Fitting a minibinder to a DUF4760 protein

How does a small protein cover an oily patch that has charges all around it? That is the problem posed by our target, a DUF4760 domain-containing protein from Pasteurellaceae. Its site mixes aromatic and aliphatic side chains with acidic ones, and a binder has to bury the oily groups without leaving the charged ones cut off from both water and partners. All structures and binding outcomes here are computed, and only experiments could confirm them.

Here is the target: MELLISNNSNEYYRKRRKAYMAMRDSGVNLTVLACALNDKNATAEQKRQNFIVLDVLNAIEFICVGIKEDLFDEAVYKRMSKSSVIKDWNTLKPYIMELRRINNNNNKLFCEFEWLATKWESE

And here is the starting minibinder, 69 residues long: MSKLERAKELFLSDNNEALFMVVVLVDAISSDKEKARRIWDRLIETGVVNLDDPEDKRANELFEELVKQ

Predicted structure:
């Protein structure tokens, strides 16, 4: 847990989450956005938005993988982040499902995030 | 300069997410290389680390170097 929180990494993650929350609140259709990853005509704005979403997804998945392998303390992370992880999963699920579909139905993509979020929803 | 100090300098100069993950895994590498290997391989498998991305490829090269000691 201590390794996830430093002055530089806190600011890095805060900026990424702020950008994601602004995009989420603007009402972007996340399934359409994920489809744009395979679209050669994707706009520069769609490419920027996809970068923002993938940064957030990558950060959450890393923590989930670390929890599964006992690198990170699940109870501490749950105390800090349970509601936001569940909310992010329910918001980002359509994006993840489309991402999996366009990558040959690769159900491994962001599957540890799914595992942790669904576990916490049932507890 | 230790491998850890080198990795931290690269992260600060580049602010790259994959390099940050390598820095976080350094303690696992020194105490339990098999755990660090499992975590890194899973990050590739689940899409966090994309070896077709030049920055992620560079982070992977650093990880492999650090695991070898």
């Amino acid at each position: 847990m201590e390794l996830l929180i430093s002055n530089n990494s806190n600011e890095y993650y805060r900026k990424r989450r702020k950008a994601y929350m602004a995009m989420r609140d603007s009402g972007v259709n996340l399934t359409v956005l994920a489809c744009a990853l395979n679209d050669k005509n994707a706009t520069a704005e769609q490419k920027r938005q996809n970068f923002i979403v993938l940064d957030v997804l990558n950060a959450i998945e890393f923590i989930c993988v670390g929890i599964k392998e006992d690198l990170f303390d699940e109870a501490v992370y749950k105390r800090m982040s349970k509601s936001s992880v569940i909310k992010d999963w329910n918001t980002l699920k359509p994006y993840i499902m489309e991402l999996r579909r366009i990558n040959n139905n690769n159900n491994k993509l962001f599957c540890e995030f799914e595992w942790l979020a669904t576990k916490w929803e049932s507890e | 300069m230790s491998k850890l100090e080198r990795a931290k300098e690269l992260f600060l100069s580049d602010n790259n997410e994959a390099l940050f993950m390598v820095v976080v895994l350094v303690d696992a590498i020194s105490s339990d290389k098999e755990k660090a290997r499992r975590i890194w391989d899973r990050l590739i498998e689940t899409g966090v680390v994309n070896l077709d991305d030049p920055e992620d490829k560079r982070a992977n090269e650093l990880f492999e170097e650090l695991v070898k000691q």

The binder presents its second and third helices. Its M21, V24, I39 and L43 cover the patch around target F62 and V65. At the rim, binder R38, R42 and E45 form salt bridges with target E69, E112 and K108, respectively. Each round makes swaps in the binder and is judged against the running best.

We begin with E17->I, M21->R and V48->A, which come out ahead in the prediction. In the second helix, E17 sat uncomfortably near another acid, target D55. Isoleucine instead rests against D55 and target Y12, with a backbone hydrogen bond to the latter. R21 still meets target F62, and A48, in a loop, still meets target N58 and E61. Relief of charge repulsion is a plausible cause, though no swap is isolated. All three carry forward.

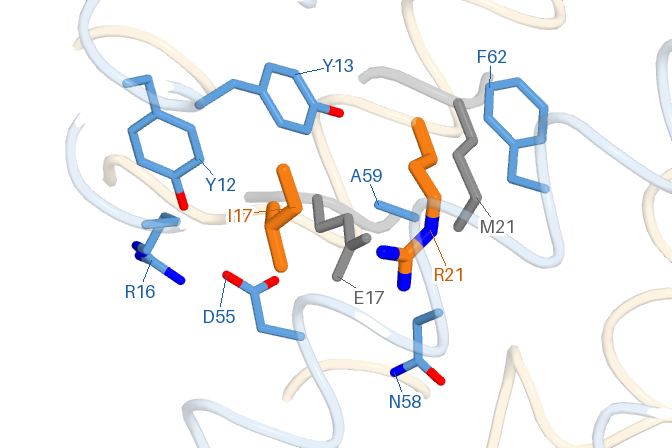
E17->I and M21->R near target Y12, D55 and F62, with old side chains gray, new ones orange and target residues blue. Each close-up shows one of several predicted models, with close polar atoms joined by dashes; the text follows the consensus of the predictions, so the two can differ.

Next, I29->V, R42->Y and L43->H come out far behind in the prediction. I29 only grazed target L71, but in the third helix R42 paired with target E112, and L43 lay against target E61, F62 and V65. The variant has no reliable placement, so we can only suspect that polar histidine suits that oily patch poorly.

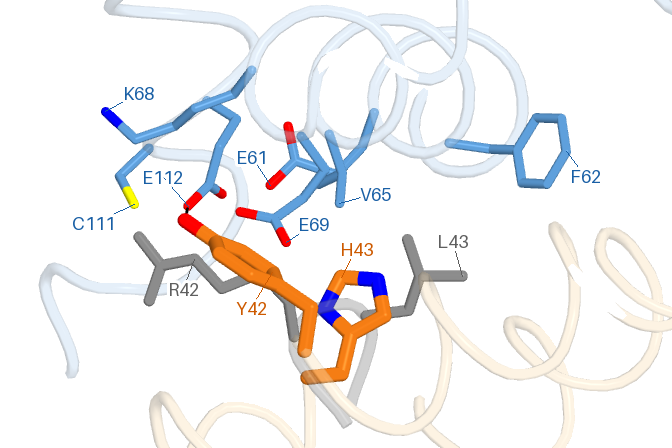
R42->Y and L43->H beside target F62, V65 and E112.

With I17->V, L43->F and E55->L, the design again falls far behind. The shorter valine loses steady contact with the target, while F43 keeps target F62 and V65 but leaves E61. Binder position 55, in the fourth helix, is off the interface either way. Binder K35 and R38 also stop packing against target E69, perhaps because the bulky ring disturbs their helix.

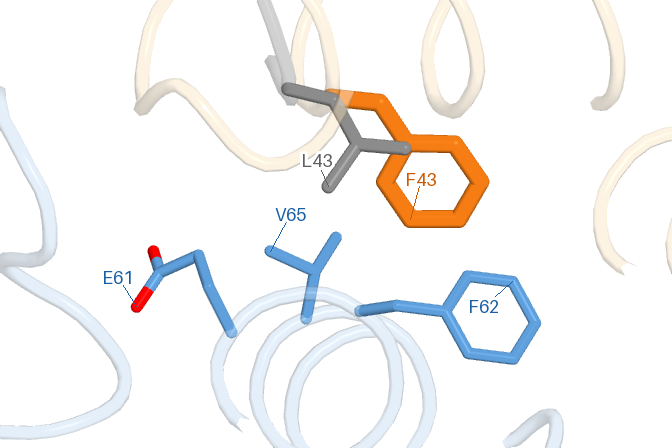
L43->F with target E61, F62 and V65.

The prediction puts N15->Q and R21->M ahead. In the loop before the second helix, glutamine keeps asparagine's contacts with target Y12. The restored methionine touches target N58 as well as F62, and an uncharged chain may sit more comfortably there than arginine. Both swaps join the running best.

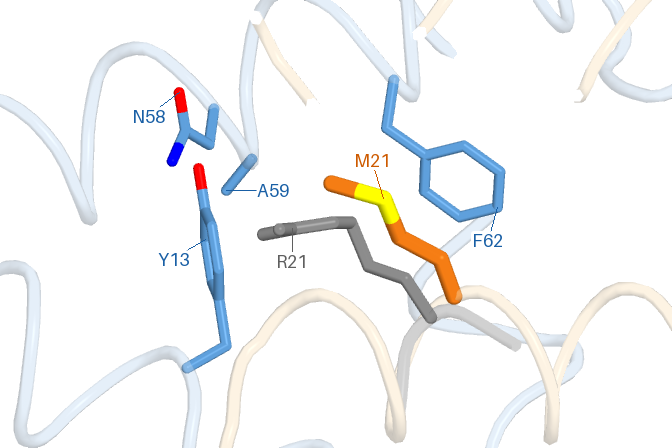
R21->M near target N58 and F62.

Now take S2->T, L12->D and S30->E, which come out ahead in the prediction. None of these positions steadily touches the target, before or after. Elsewhere, binder I17 gains packing against target D55 and N58, while Q15 loses its backbone hydrogen bond to target Y12. The contacts offer no clear explanation, but all three swaps are kept.

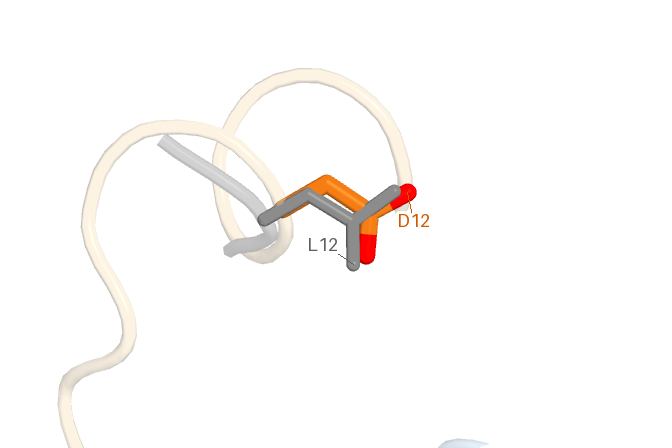
L12->D, with no target residue close enough to draw.

V24->K, K35->Y and L43->M land behind the running best. In the second helix, valine nestled against target F62 and F72, and lysine keeps only F62. Y35 adds hydrogen bonding to the target backbone at E69 and L71, and M43 retains leucine's partners, but packing slips at binder I17, L25 and R38. A charge in the aromatic patch may outweigh the new bonds.

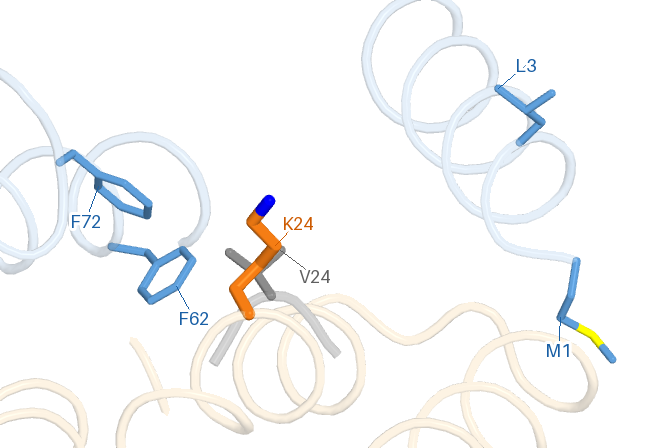
V24->K beside target F62 and F72.

For V24->I and L43->I, the prediction is about level. I24 keeps target F62 and F72 and also reaches target I5, while I43 stays on target F62 and V65. Both sites seem to accept a similar aliphatic side chain, but the running best stays as it is.

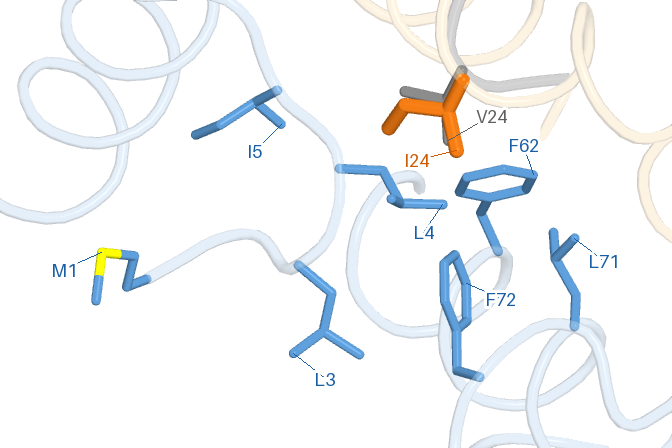
V24->I among target I5, F62 and F72.

The round with I17->L, E45->R and T46->F comes out far behind. Leucine preserves the contacts at 17, but the end of the third helix changes sharply. E45's salt bridge to target K108 disappears. T46 hydrogen-bonded to target E61 and, backbone to backbone, to target F110; phenylalanine gives these up to lie against target K108, C111 and E112. Losing those polar links is a likely cost.

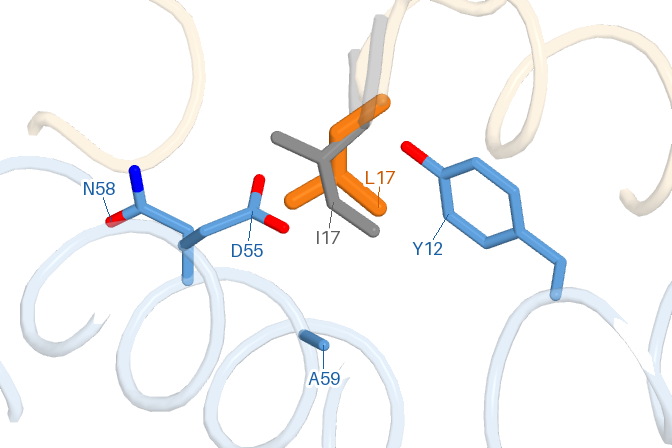
I17->L with target Y12, D55, N58 and A59.

I17->T, E45->W and T46->I also trail far behind in the prediction. T17 hydrogen-bonds to target Y12 and D55, and W45 stays against target K108 without a salt bridge. I46 still touches target E61, but the hydrogen bonds to E61 and F110 are gone. Isoleucine branches like threonine yet has no hydroxyl, which suggests that shape alone is insufficient here.

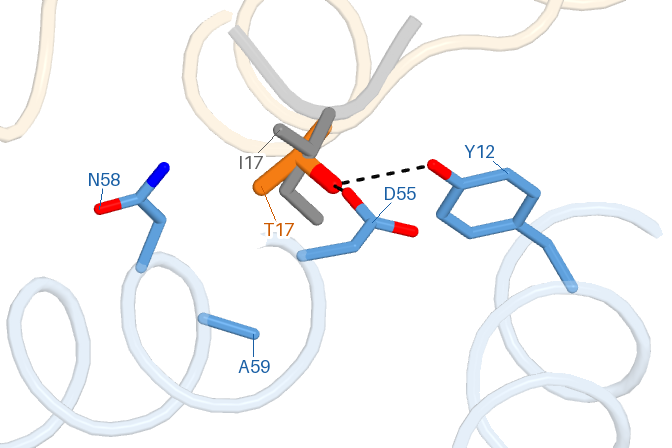
I17->T near target Y12 and D55.

Pairing N16->V with I17->K puts the design behind. Loop residue N16 merely brushed target Y12, and valine makes no steady contact. Lysine at 17 might look like a natural partner for target D55, but it touches that acid without a salt bridge and abandons target Y12, N58 and A59. Broad packing seems more useful here than opposite charge.

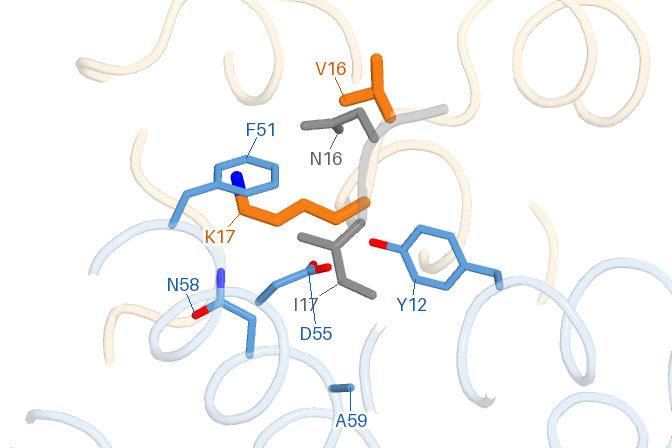
I17->K and N16->V beside target Y12, D55 and N58.

With I17->F, E45->D and T46->M, the design comes out far behind in the prediction. F17 loses target D55, and D45 keeps the salt bridge to target K108. M46 touches target E61 but lacks threonine's hydrogen bonds, and packing thins at binder Q15, M21 and L43. Suspicion again falls on position 46, although it has not been changed alone.

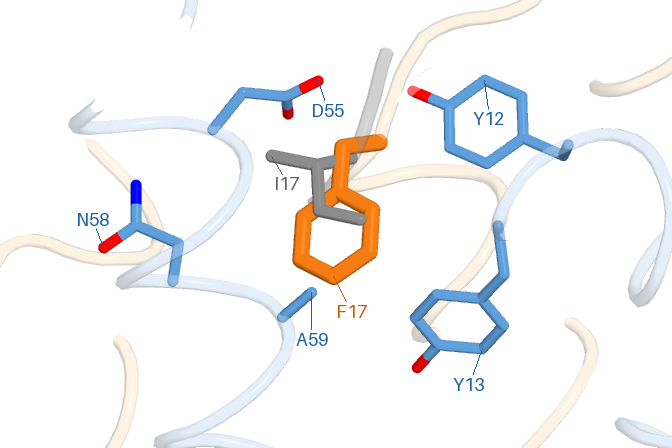
I17->F with target Y12, D55, N58 and A59.

N16->V and L25->V fall far behind. V16 again has no steady partner, and V25, in the second helix, still touches target F62. Contacts rearrange elsewhere: binder F20, D27 and K35 gain some, while I17 loses target D55 and N58. Valine is a poorer helix former than leucine and might alter how the helix sits, but the local contacts hardly explain so large a drop.

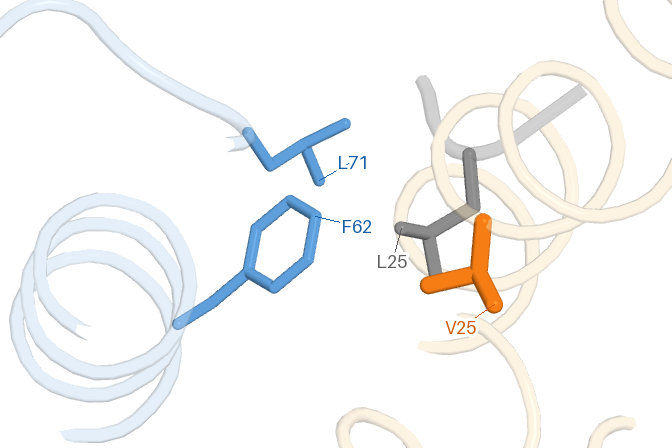
L25->V near target F62 and L71.

The prediction places M21->A, R38->L and G47->P far behind, with no dependable arrangement of the complex. Alanine removes most of the side chain that met target N58 and F62, and leucine cannot form a salt bridge to target E69. Proline may also strain the loop where glycine skimmed target N58, L109 and F110. We cannot separate these effects.

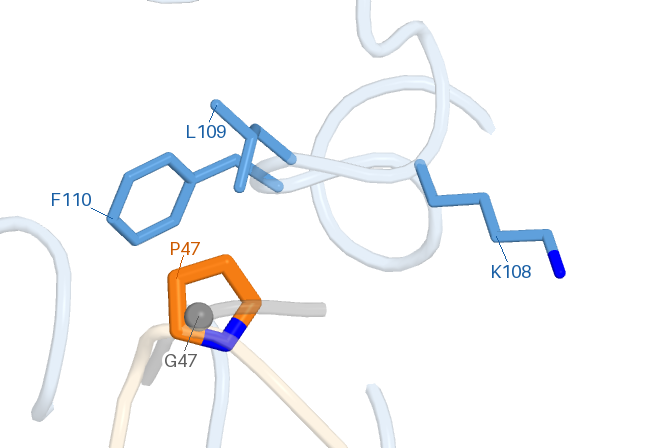
G47->P beside target K108, L109 and F110.

F20->L, L25->R and R38->L likewise come out far behind. F20 lay against target S9 and Y12, L25 against target F62, and R38 paired with target E69. The new contacts cannot be placed with confidence, but a lost ring, a lost salt bridge and a charge beside the oily patch could each contribute.

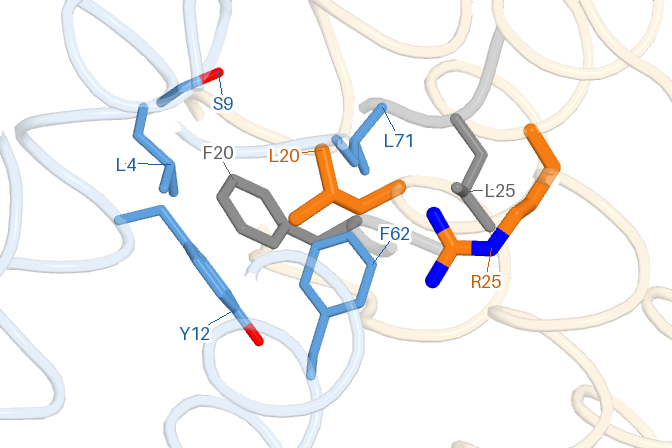
F20->L and L25->R, laid onto the earlier design's pose, near target S9, Y12 and F62.

Then come M21->L, R38->E and L43->E, far behind in the prediction. Again there is no trustworthy placement. Judging from the old contacts, E38 would face another acid, target E69, and E43 would bury a charge against target F62 and V65. Either seems more disruptive than leucine at 21.

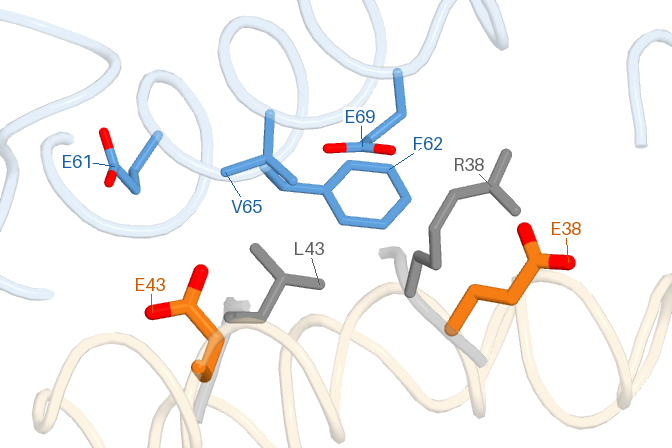
L43->E and R38->E with target F62, V65 and E69.

K35->L and E45->W come out roughly even with the running best, and are not kept. Leucine touches target E69 as lysine did, and tryptophan lies against target K108 without the salt bridge. That bridge therefore looks dispensable, which makes position 45 a less likely cause of the earlier setbacks.

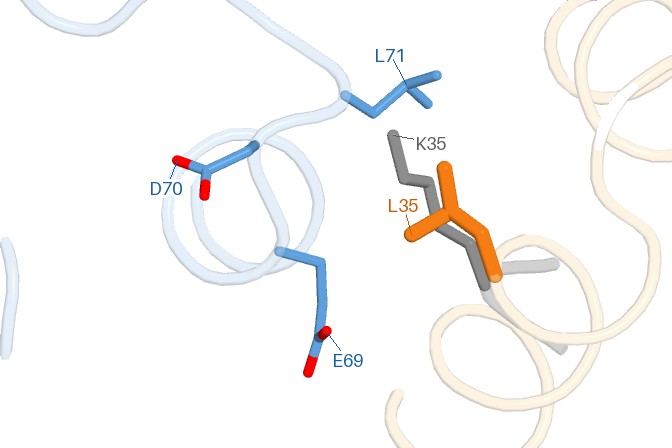
K35->L near target E69, D70 and L71.

F20->I, D27->E and A48->L leave the design far behind, without a convincing bound position. D27 had no steady partner, but F20 met target S9 and Y12, and A48 tucked against target N58 and E61, with a backbone hydrogen bond to N58. Removing the ring or crowding the loop could be responsible.

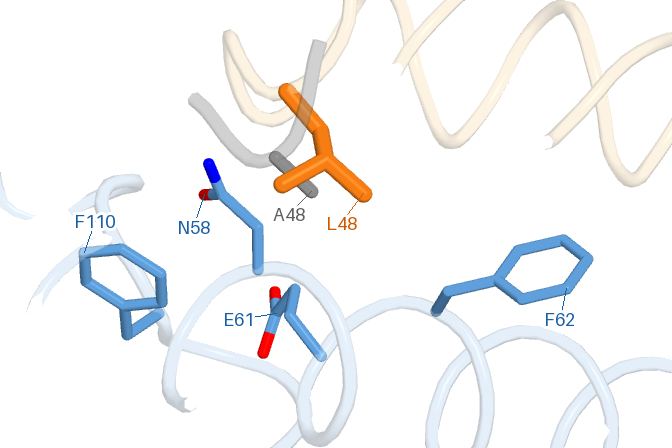
A48->L beside target N58, E61, F62 and F110.

Swapping L25->M and R42->A makes little difference to the prediction, so the running best stands. Methionine takes over the contact with target F62. Alanine still touches target V65 but gives up the salt bridge to target E112, so this rim charge also appears optional.

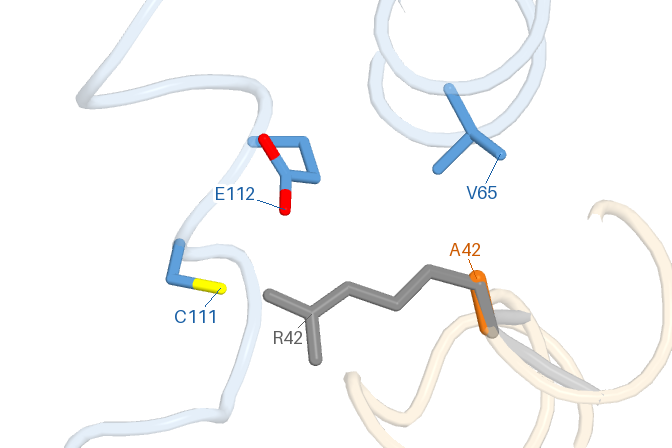
R42->A with target V65, C111 and E112.

Q15->F, L43->S and A48->L come out far behind in the prediction. F15 stays on target Y12, but little S43 loses target F62 and scarcely reaches V65, while L48 extends to F62. The whole binder shifts, and its I17 loses both the backbone bond to target Y12 and contact with target D55. Plausibly, a hollow at 43 and extra bulk at 48 unseat it.

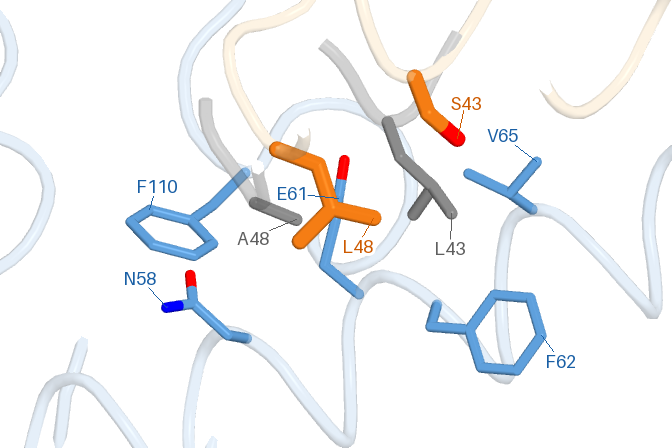
A48->L and L43->S near target N58, E61, F62 and V65.

The best design overall is thus the one from the fifth round, carrying S2->T, L12->D, N15->Q, E17->I, S30->E and V48->A, with methionine back at 21. It comes out far ahead of the start in the prediction, and its interface is modelled with confidence.

Here is its sequence: MTKLERAKELFDSDQNIALFMVVVLVDAIESDKEKARRIWDRLIETGAVNLDDPEDKRANELFEELVKQ

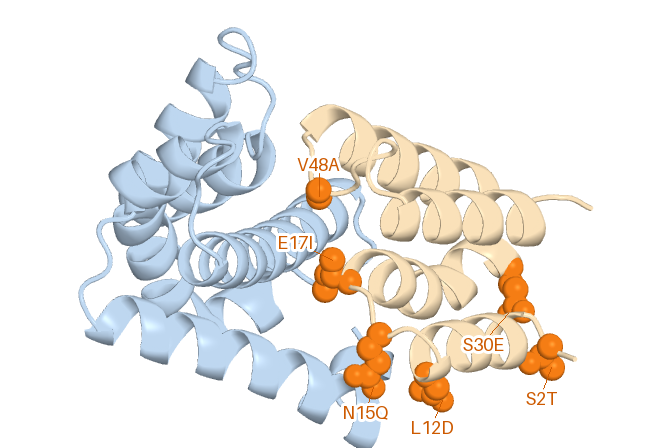
The whole final complex, with the target pale blue, the binder pale orange and side chains that differ from the start as orange spheres.

So what does this target want? Because the swaps came in groups, the answer is an inference. The predictions favor a nonpolar binder face, made of M21, V24, L25, I39 and L43, over target F62, V65 and their neighbors, with room for isoleucine at 24 and 43 or methionine at 25. Near target Y12, they favor isoleucine at binder position 17 and phenylalanine at 20. Near target E61, they favor a hydrogen-bonding threonine at 46, followed by small residues at 47 and 48. At the rim, binder R38 seems worth keeping opposite target E69, while the salt bridges from 42 and 45 appear negotiable.

For predicted binding, the things to avoid are acids facing target D55 or E69, charge at binder positions 17, 24 or 25, polar or aromatic side chains at 43, and bulky replacements at 46 or 48.